Designing a minibinder for a Strongyloidea Tudor domain-containing protein

The target, a Tudor domain-containing protein from Strongyloidea, possibly just one domain of it: MGKVLFEDDWCKITPDHLSIKCYYFPIGKRKKIDSTMIRGVYYVVQDLSDQWYKVKGWGMAITPCWWACDTLRCCHGSSNTYYNVVIDCGEATYKGFTVMNIGEFLRQLKLVAPHALYLNELPF

The starting binder, 87 residues long: MIKELSEEELEKAMDEFEEEVAKLVKENYDILLKKLEIFEKLAKKGKIDSLSFKIGDFEIKFEYDKKTGLVTIYYFNKNYPYLFGGQ

The site is mostly target loops. The binder's first helix runs from target Tyr24, Phe25 and Lys29, past Tyr23, Trp66, Thr93 and Lys95, and over Met60 to Pro64, ending near Trp52 and Tyr53. The binder's third strand and final loop meet target Lys56, Met60 and Ala61.

Every structure and binding effect here comes from a prediction model and is presumably a reasonable guess, but none has been measured. Each step makes substitutions in the current lead, initially the starting binder, and is compared with it.

1. What happens with glutamate 11 to tyrosine, glutamate 19 to glutamine and leucine 33 to arginine? Result: Computed binding holds steady, and the lead stays. Binder Tyr11 gives up a salt bridge to target Lys29 but adds packing on Ile27, perhaps an even trade. Binder Gln19 rests more fully on target Ala92, while binder Arg33 keeps leucine's contacts with target Tyr53 and Ile62.

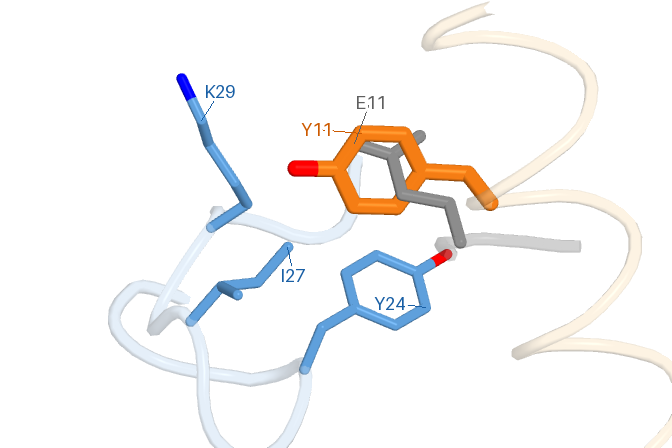
Glutamate 11 (gray) to tyrosine (orange), with target Tyr24, Ile27 and Lys29 in blue. Each close-up shows one of several predicted models, with close polar atoms joined by dashes; only those that persist from model to model count as bonds in the text.

2. What about glutamate 18 to lysine, lysine 26 to glutamine, tyrosine 75 to glutamine and phenylalanine 84 to histidine? Result: Computed binding goes down sharply, and the lead is unchanged. The model cannot place this binder reliably, so its contacts are unknown. Binder Glu18 normally pairs with target Lys95, making charge repulsion one suspect. The other three positions also touch the target in the lead and could share the blame.

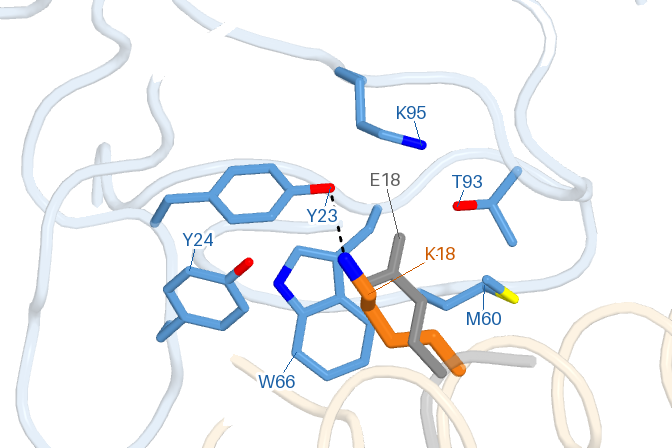
Glutamate 18 to lysine, with target Tyr23, Trp66, Thr93 and Lys95.

3. How does methionine 14 to glutamine fare? Result: Computed binding goes up greatly, and this becomes the current lead. Methionine lies against target Tyr24 and Phe25 in the helix's early turns. Glutamine keeps the Tyr24 contact, reaches target Trp66 and hydrogen-bonds to the Phe25 backbone. Its amide probably satisfies a polar group among these rings that methionine cannot. Elsewhere, binder Leu83 meets target Phe25, and binder Lys26 loses its bond to the target Ala92 backbone.

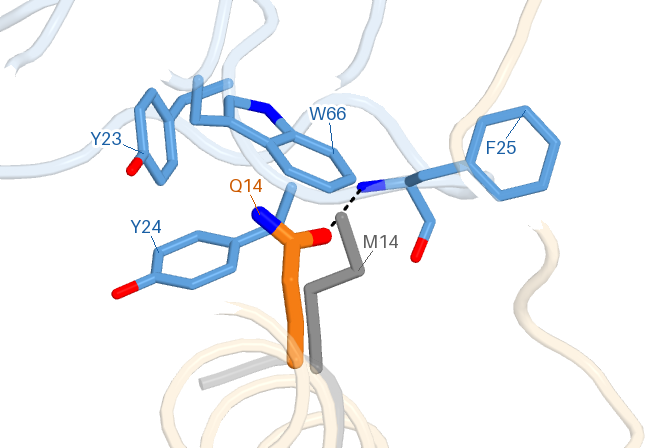
Methionine 14 to glutamine, with target Tyr23, Tyr24, Phe25 and Trp66.

4. What does phenylalanine 84 to histidine do alone? Result: Computed binding barely moves, so the lead stands. Either ring in this binder loop lies against target Phe25, suggesting that the contact tolerates a more polar partner.

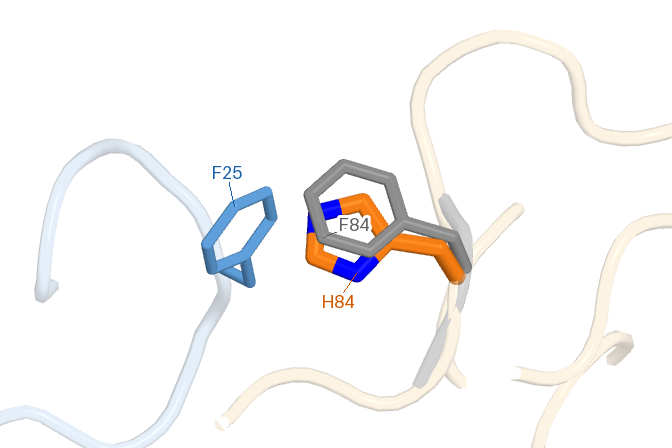
Phenylalanine 84 to histidine, with target Phe25.

5. What follows from glutamine 14 to phenylalanine, leucine 33 to tyrosine and glycine 85 to phenylalanine? Result: Computed binding goes far down, and the variant is dropped. Binder Phe14 sits among target Tyr23, Tyr24 and Trp66 but cannot hydrogen-bond to the Phe25 backbone. Binder Phe85 touches target Trp66 and loses glycine's backbone bond to Lys56, while binder Tyr33 keeps leucine's partners. The lost bonds may matter, though neither is isolated.

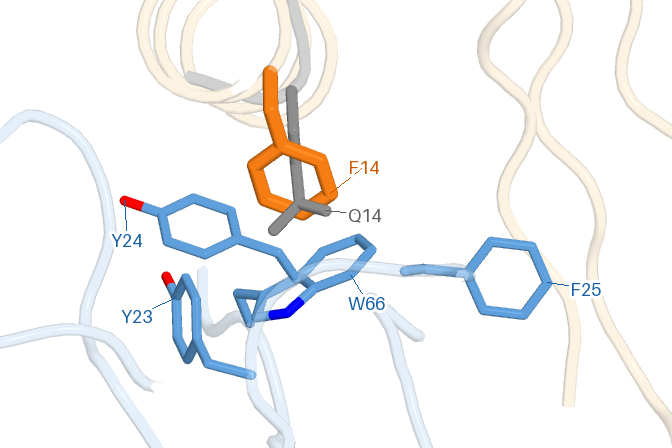
Glutamine 14 to phenylalanine, with target Tyr23, Tyr24, Phe25 and Trp66.

6. What is the effect of glutamate 18 to valine? Result: Computed binding goes down, leaving the lead in place. Glutamate, midway along the helix, hydrogen-bonds to target Tyr23 and Thr93 and forms a salt bridge with Lys95. Valine still touches target Trp66 and Thr93, bonding to the latter through its own backbone, but loses Tyr23 and Lys95. This spot appears to need a carboxylate's reach and charge.

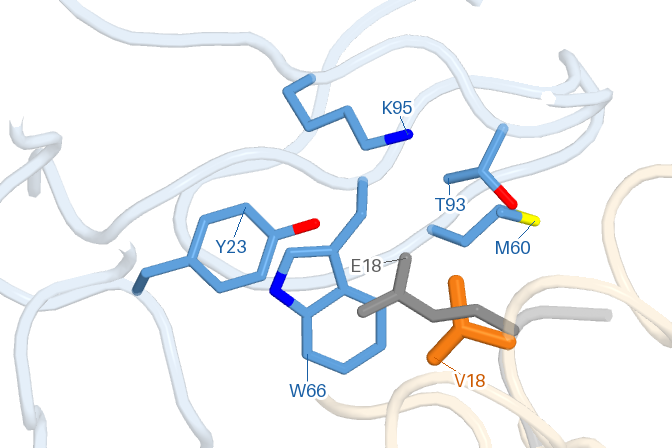
Glutamate 18 to valine, with target Tyr23, Trp66, Thr93 and Lys95.

7. How do glutamine 14 to leucine, valine 21 to tyrosine, glutamate 40 to tryptophan and leucine 83 to isoleucine combine? Result: Computed binding goes down steeply, and none is kept. Binder Leu14 retains only target Tyr24, and binder Ile83 leaves target Phe25. Binder Tyr21 trades target Met60 for Pro64 and a bond to the Thr63 backbone, while binder Trp40 stays on target Trp52. The binder also loses backbone bonds to target Lys56 and Trp58, so the disruption looks widespread.

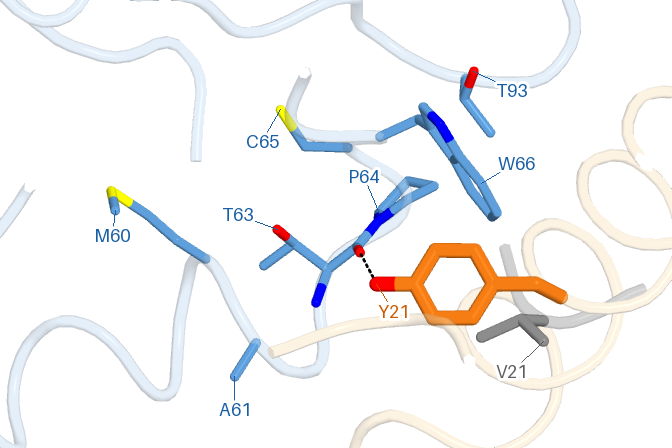
Valine 21 to tyrosine, with target Met60, Thr63, Pro64 and Trp66.

8. What comes of methionine 1 to glycine, lysine 26 to arginine, glutamate 40 to aspartate and isoleucine 73 to valine? Result: Computed binding goes up, and all four enter the current lead. Binder Arg26 stays on target Pro64 and restores the bond to the Ala92 backbone, a job suited to its hydrogen-bond donors. In the binder's third strand, Val73 keeps its backbone bond to target Lys56 and shifts from Ala61 to Ile62. Binder Asp40 still touches target Trp52, and position 1 makes no lasting contact. No single substitution can claim the gain.

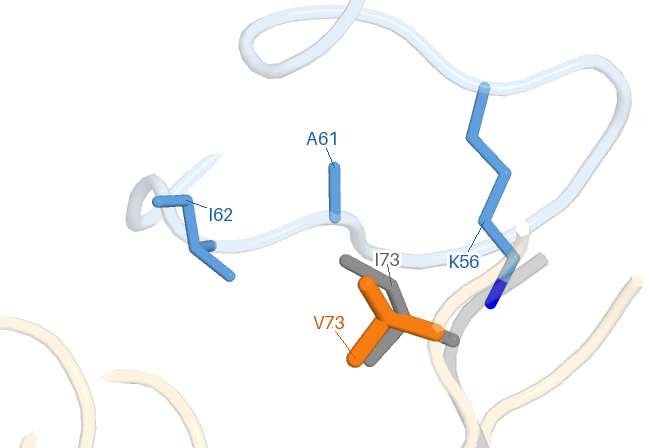
Isoleucine 73 to valine, with target Lys56, Ala61 and Ile62.

9. What about phenylalanine 17 to glycine, valine 21 to isoleucine, arginine 26 to tryptophan and leucine 33 to tyrosine? Result: Computed binding goes down heavily, so the lead remains. Binder Gly17 has no side chain to cover target Trp66 and may loosen the helix. Binder Trp26 keeps target Pro64 but loses the Ala92 bond. Binder Ile21 and Tyr33 keep their predecessors' partners, making the other two likelier causes.

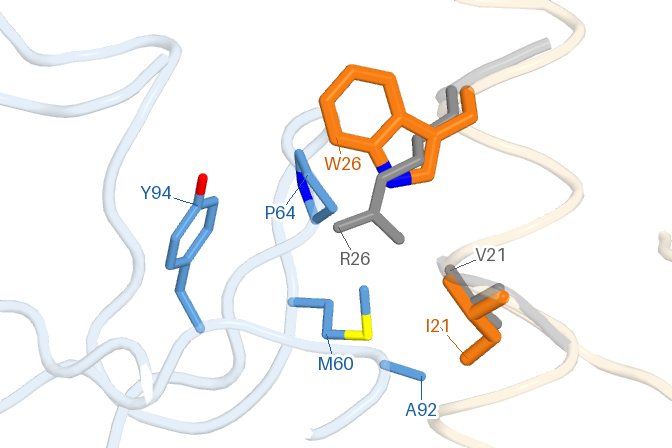
Arginine 26 to tryptophan and valine 21 to isoleucine, with target Met60, Pro64 and Ala92.

10. How do glutamate 18 to serine, leucine 32 to tyrosine and leucine 83 to isoleucine fare? Result: Down goes computed binding, and the variant is set aside. Binder Ser18, short and uncharged, touches target Met60 but loses Tyr23 and Lys95, much as valine does. Binder Ile83 again leaves target Phe25. Binder Tyr32 remains on target Ile62, but binder Val25 and Tyr29 lose it, possibly through crowding.

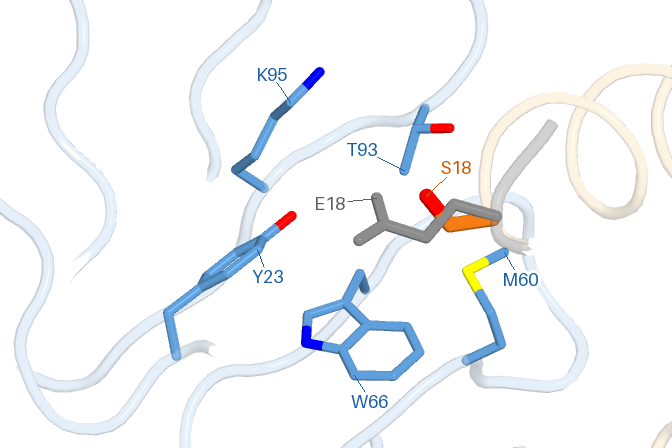
Glutamate 18 to serine, with target Tyr23, Met60, Thr93 and Lys95.

11. What does glutamate 18 to lysine do alone? Result: Computed binding goes down by a wide margin, and the lead holds. Lysine keeps target Trp66 and bonds to Thr93 through its own backbone, but the Tyr23 bond and Lys95 salt bridge vanish. Binder Gln14 and Phe17 also leave target Trp66. The loss exceeds valine's in step 6, plausibly because a positive charge now sits near target Lys95.

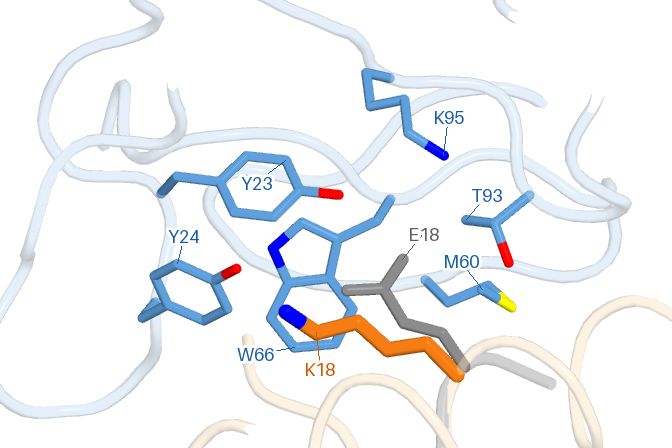
Glutamate 18 to lysine, with target Tyr23, Trp66, Thr93 and Lys95.

12. What happens with glutamate 7 to serine, glutamate 18 to methionine, arginine 26 to lysine and tyrosine 29 to arginine? Result: Computed binding goes down, and nothing carries forward. Binder Met18 touches target Tyr23, Tyr24, Met60, Trp66 and Thr93 but cannot pair with Lys95, so broad packing seems no replacement for charge. Binder Ser7 also forfeits a salt bridge to target Lys29, and binder Arg29 leaves target Ile62. Binder Lys26 preserves the bond to target Ala92.

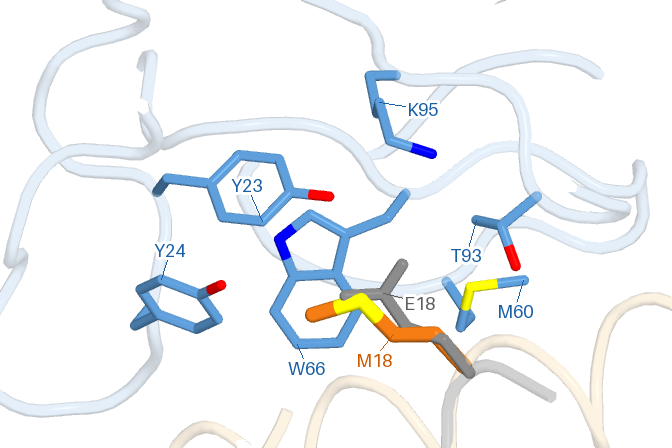
Glutamate 18 to methionine, with target Tyr23, Tyr24, Met60, Trp66, Thr93 and Lys95.

13. What is the effect of leucine 36 to alanine? Result: Computed binding is essentially unchanged, as is the lead. Late in the helix, alanine keeps target Trp52 but no longer reaches Ile62. Binder Asp40 now hydrogen-bonds to target Trp52 and binder Phe62 rests against it, which may offset the lost packing.

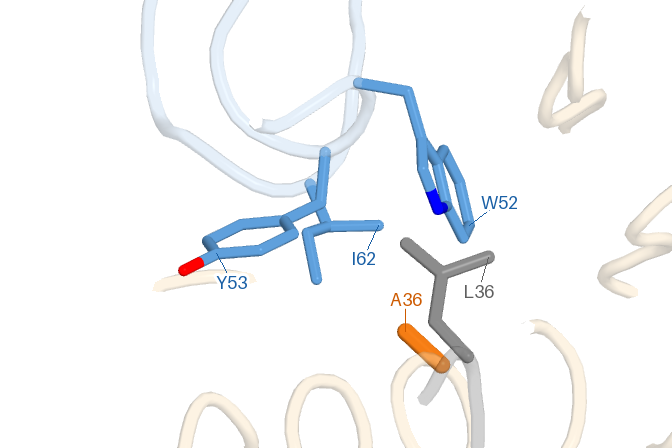
Leucine 36 to alanine, with target Trp52, Tyr53 and Ile62.

14. How do glutamate 11 to isoleucine, leucine 36 to alanine and valine 71 to alanine combine? Result: Computed binding goes up, making this the current lead. Binder Ile11 packs against target Tyr24 and Lys29 without the salt bridge, though binder Glu7 still supplies one. Both binder alanines touch target Trp52, and Ala36 also meets Tyr53. The smaller side chains may let target Trp52 settle against binder Phe39 and hydrogen-bond to Asp40. Since Ala36 alone is neutral, the gain probably involves at least one of the others.

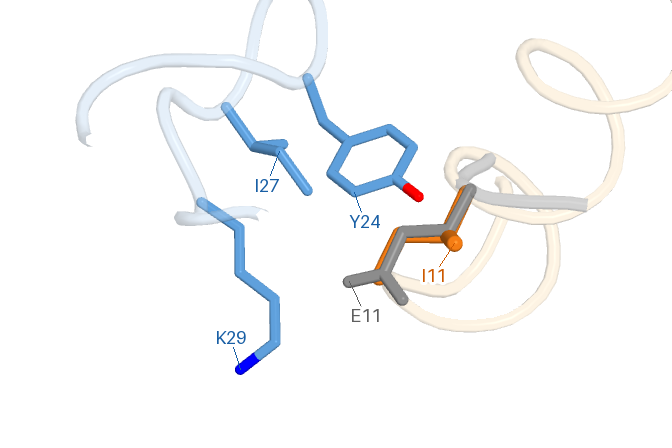
Glutamate 11 to isoleucine, with target Tyr24, Ile27 and Lys29.

15. What follows from leucine 10 to alanine, isoleucine 11 to leucine, glutamate 18 to lysine and tyrosine 29 to phenylalanine? Result: Computed binding goes a long way down, and the lead stays. Binder Lys18 again loses target Tyr23 and Lys95, and step 11 suggests that could suffice. Binder Leu11 keeps isoleucine's partners, binder Ala10 loses a faint touch on target Ile27, and binder Phe29 only grazes target Ile62.

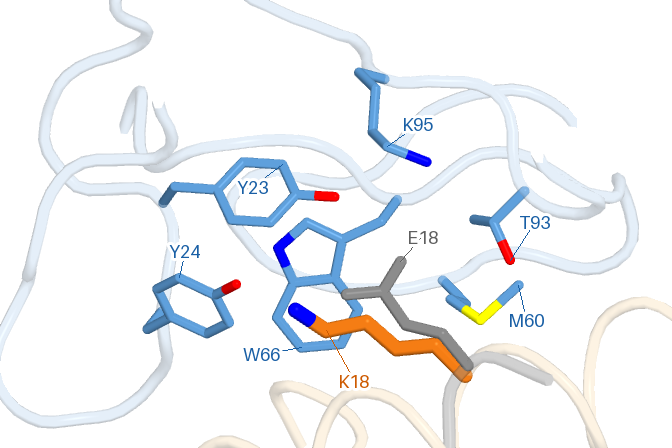
Glutamate 18 to lysine, with target Tyr23, Met60, Trp66 and Lys95.

16. What about glutamine 14 to glutamate, leucine 33 to alanine, phenylalanine 62 to glutamate and alanine 71 to leucine? Result: Computed binding goes down markedly, and all four are discarded. Binder Glu14 keeps glutamine's contacts and adds a bond to target Trp66, so its contacts do not explain the loss. Binder Ala33 loses target Tyr53 and most of its hold on Ile62. Binder Glu62 and Leu71, both in strands, still touch target Trp52. Burying new charges at positions 14 and 62 may be costly, but neither is tested alone.

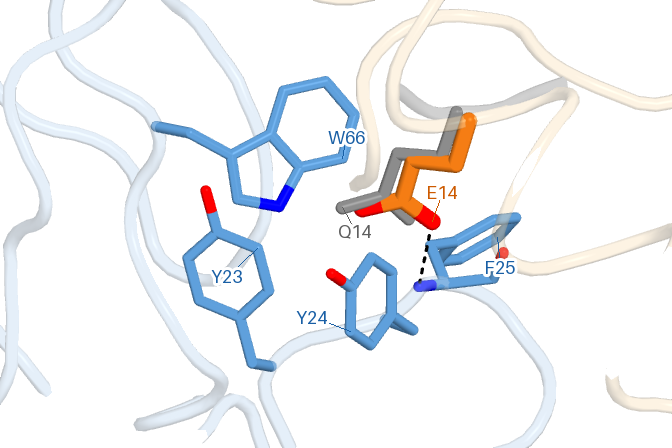
Glutamine 14 to glutamate, with target Tyr24, Phe25 and Trp66.

17. How does valine 73 to alanine fare? Result: Computed binding goes down, so valine stays. Alanine keeps the backbone bond to target Lys56 but loses Ala61, which valine touches in the current lead. Binder Val25 and Leu33 also lose target Pro64 and Ile62, respectively. A methyl group seems too small to fill this space.

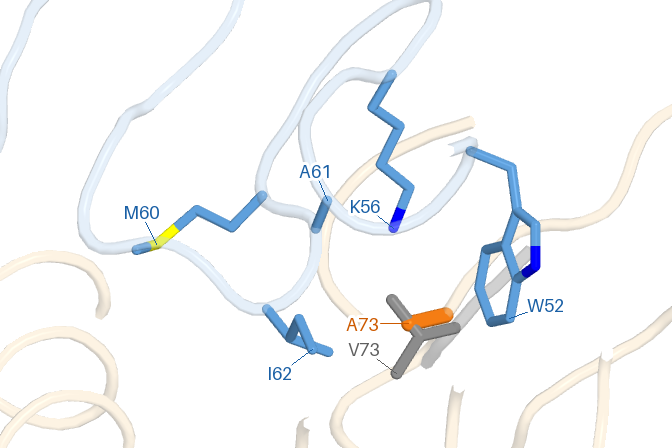
Valine 73 to alanine, with target Lys56, Met60, Ala61 and Ile62.

The best design comes from step 14 and includes the substitutions of steps 3 and 8. Its computed binding is far above the starting binder's, and its interface is predicted with confidence.

The final binder: GIKELSEEELIKAQDEFEEEVAKLVRENYDILLKKAEIFDKLAKKGKIDSLSFKIGDFEIKFEYDKKTGLATVYYFNKNYPYLFGGQ

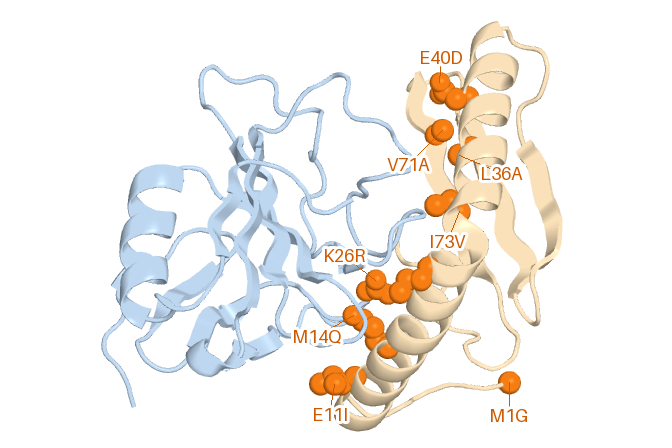
The final complex, with the target pale blue, the binder pale orange and side chains that differ from the start as orange spheres.

What does this target want? The predictions most clearly favor two polar binder residues: glutamate at 18, for target Tyr23, Thr93 and Lys95, and glutamine at 14, for the target Phe25 backbone. They also favor a medium hydrophobic side chain such as valine at binder position 73, beside target Ala61.

With evidence only from combined substitutions, they favor binder Phe17 on target Trp66, Ile11 on target Tyr24, Arg26 at the target Ala92 backbone, and small side chains at binder positions 36 and 71 around target Trp52. The favored design also covers target Ile62 with binder Val25, Tyr29, Leu32 and Leu33, and keeps binder Leu83 on target Phe25 and Gly85 bonded to target Lys56.

The predictions argue against replacing binder Glu18, above all with lysine, and against shrinking Val73 to alanine. Less directly, they disfavor hydrophobic side chains at binder position 14, glycine at 17 and bulk at 85.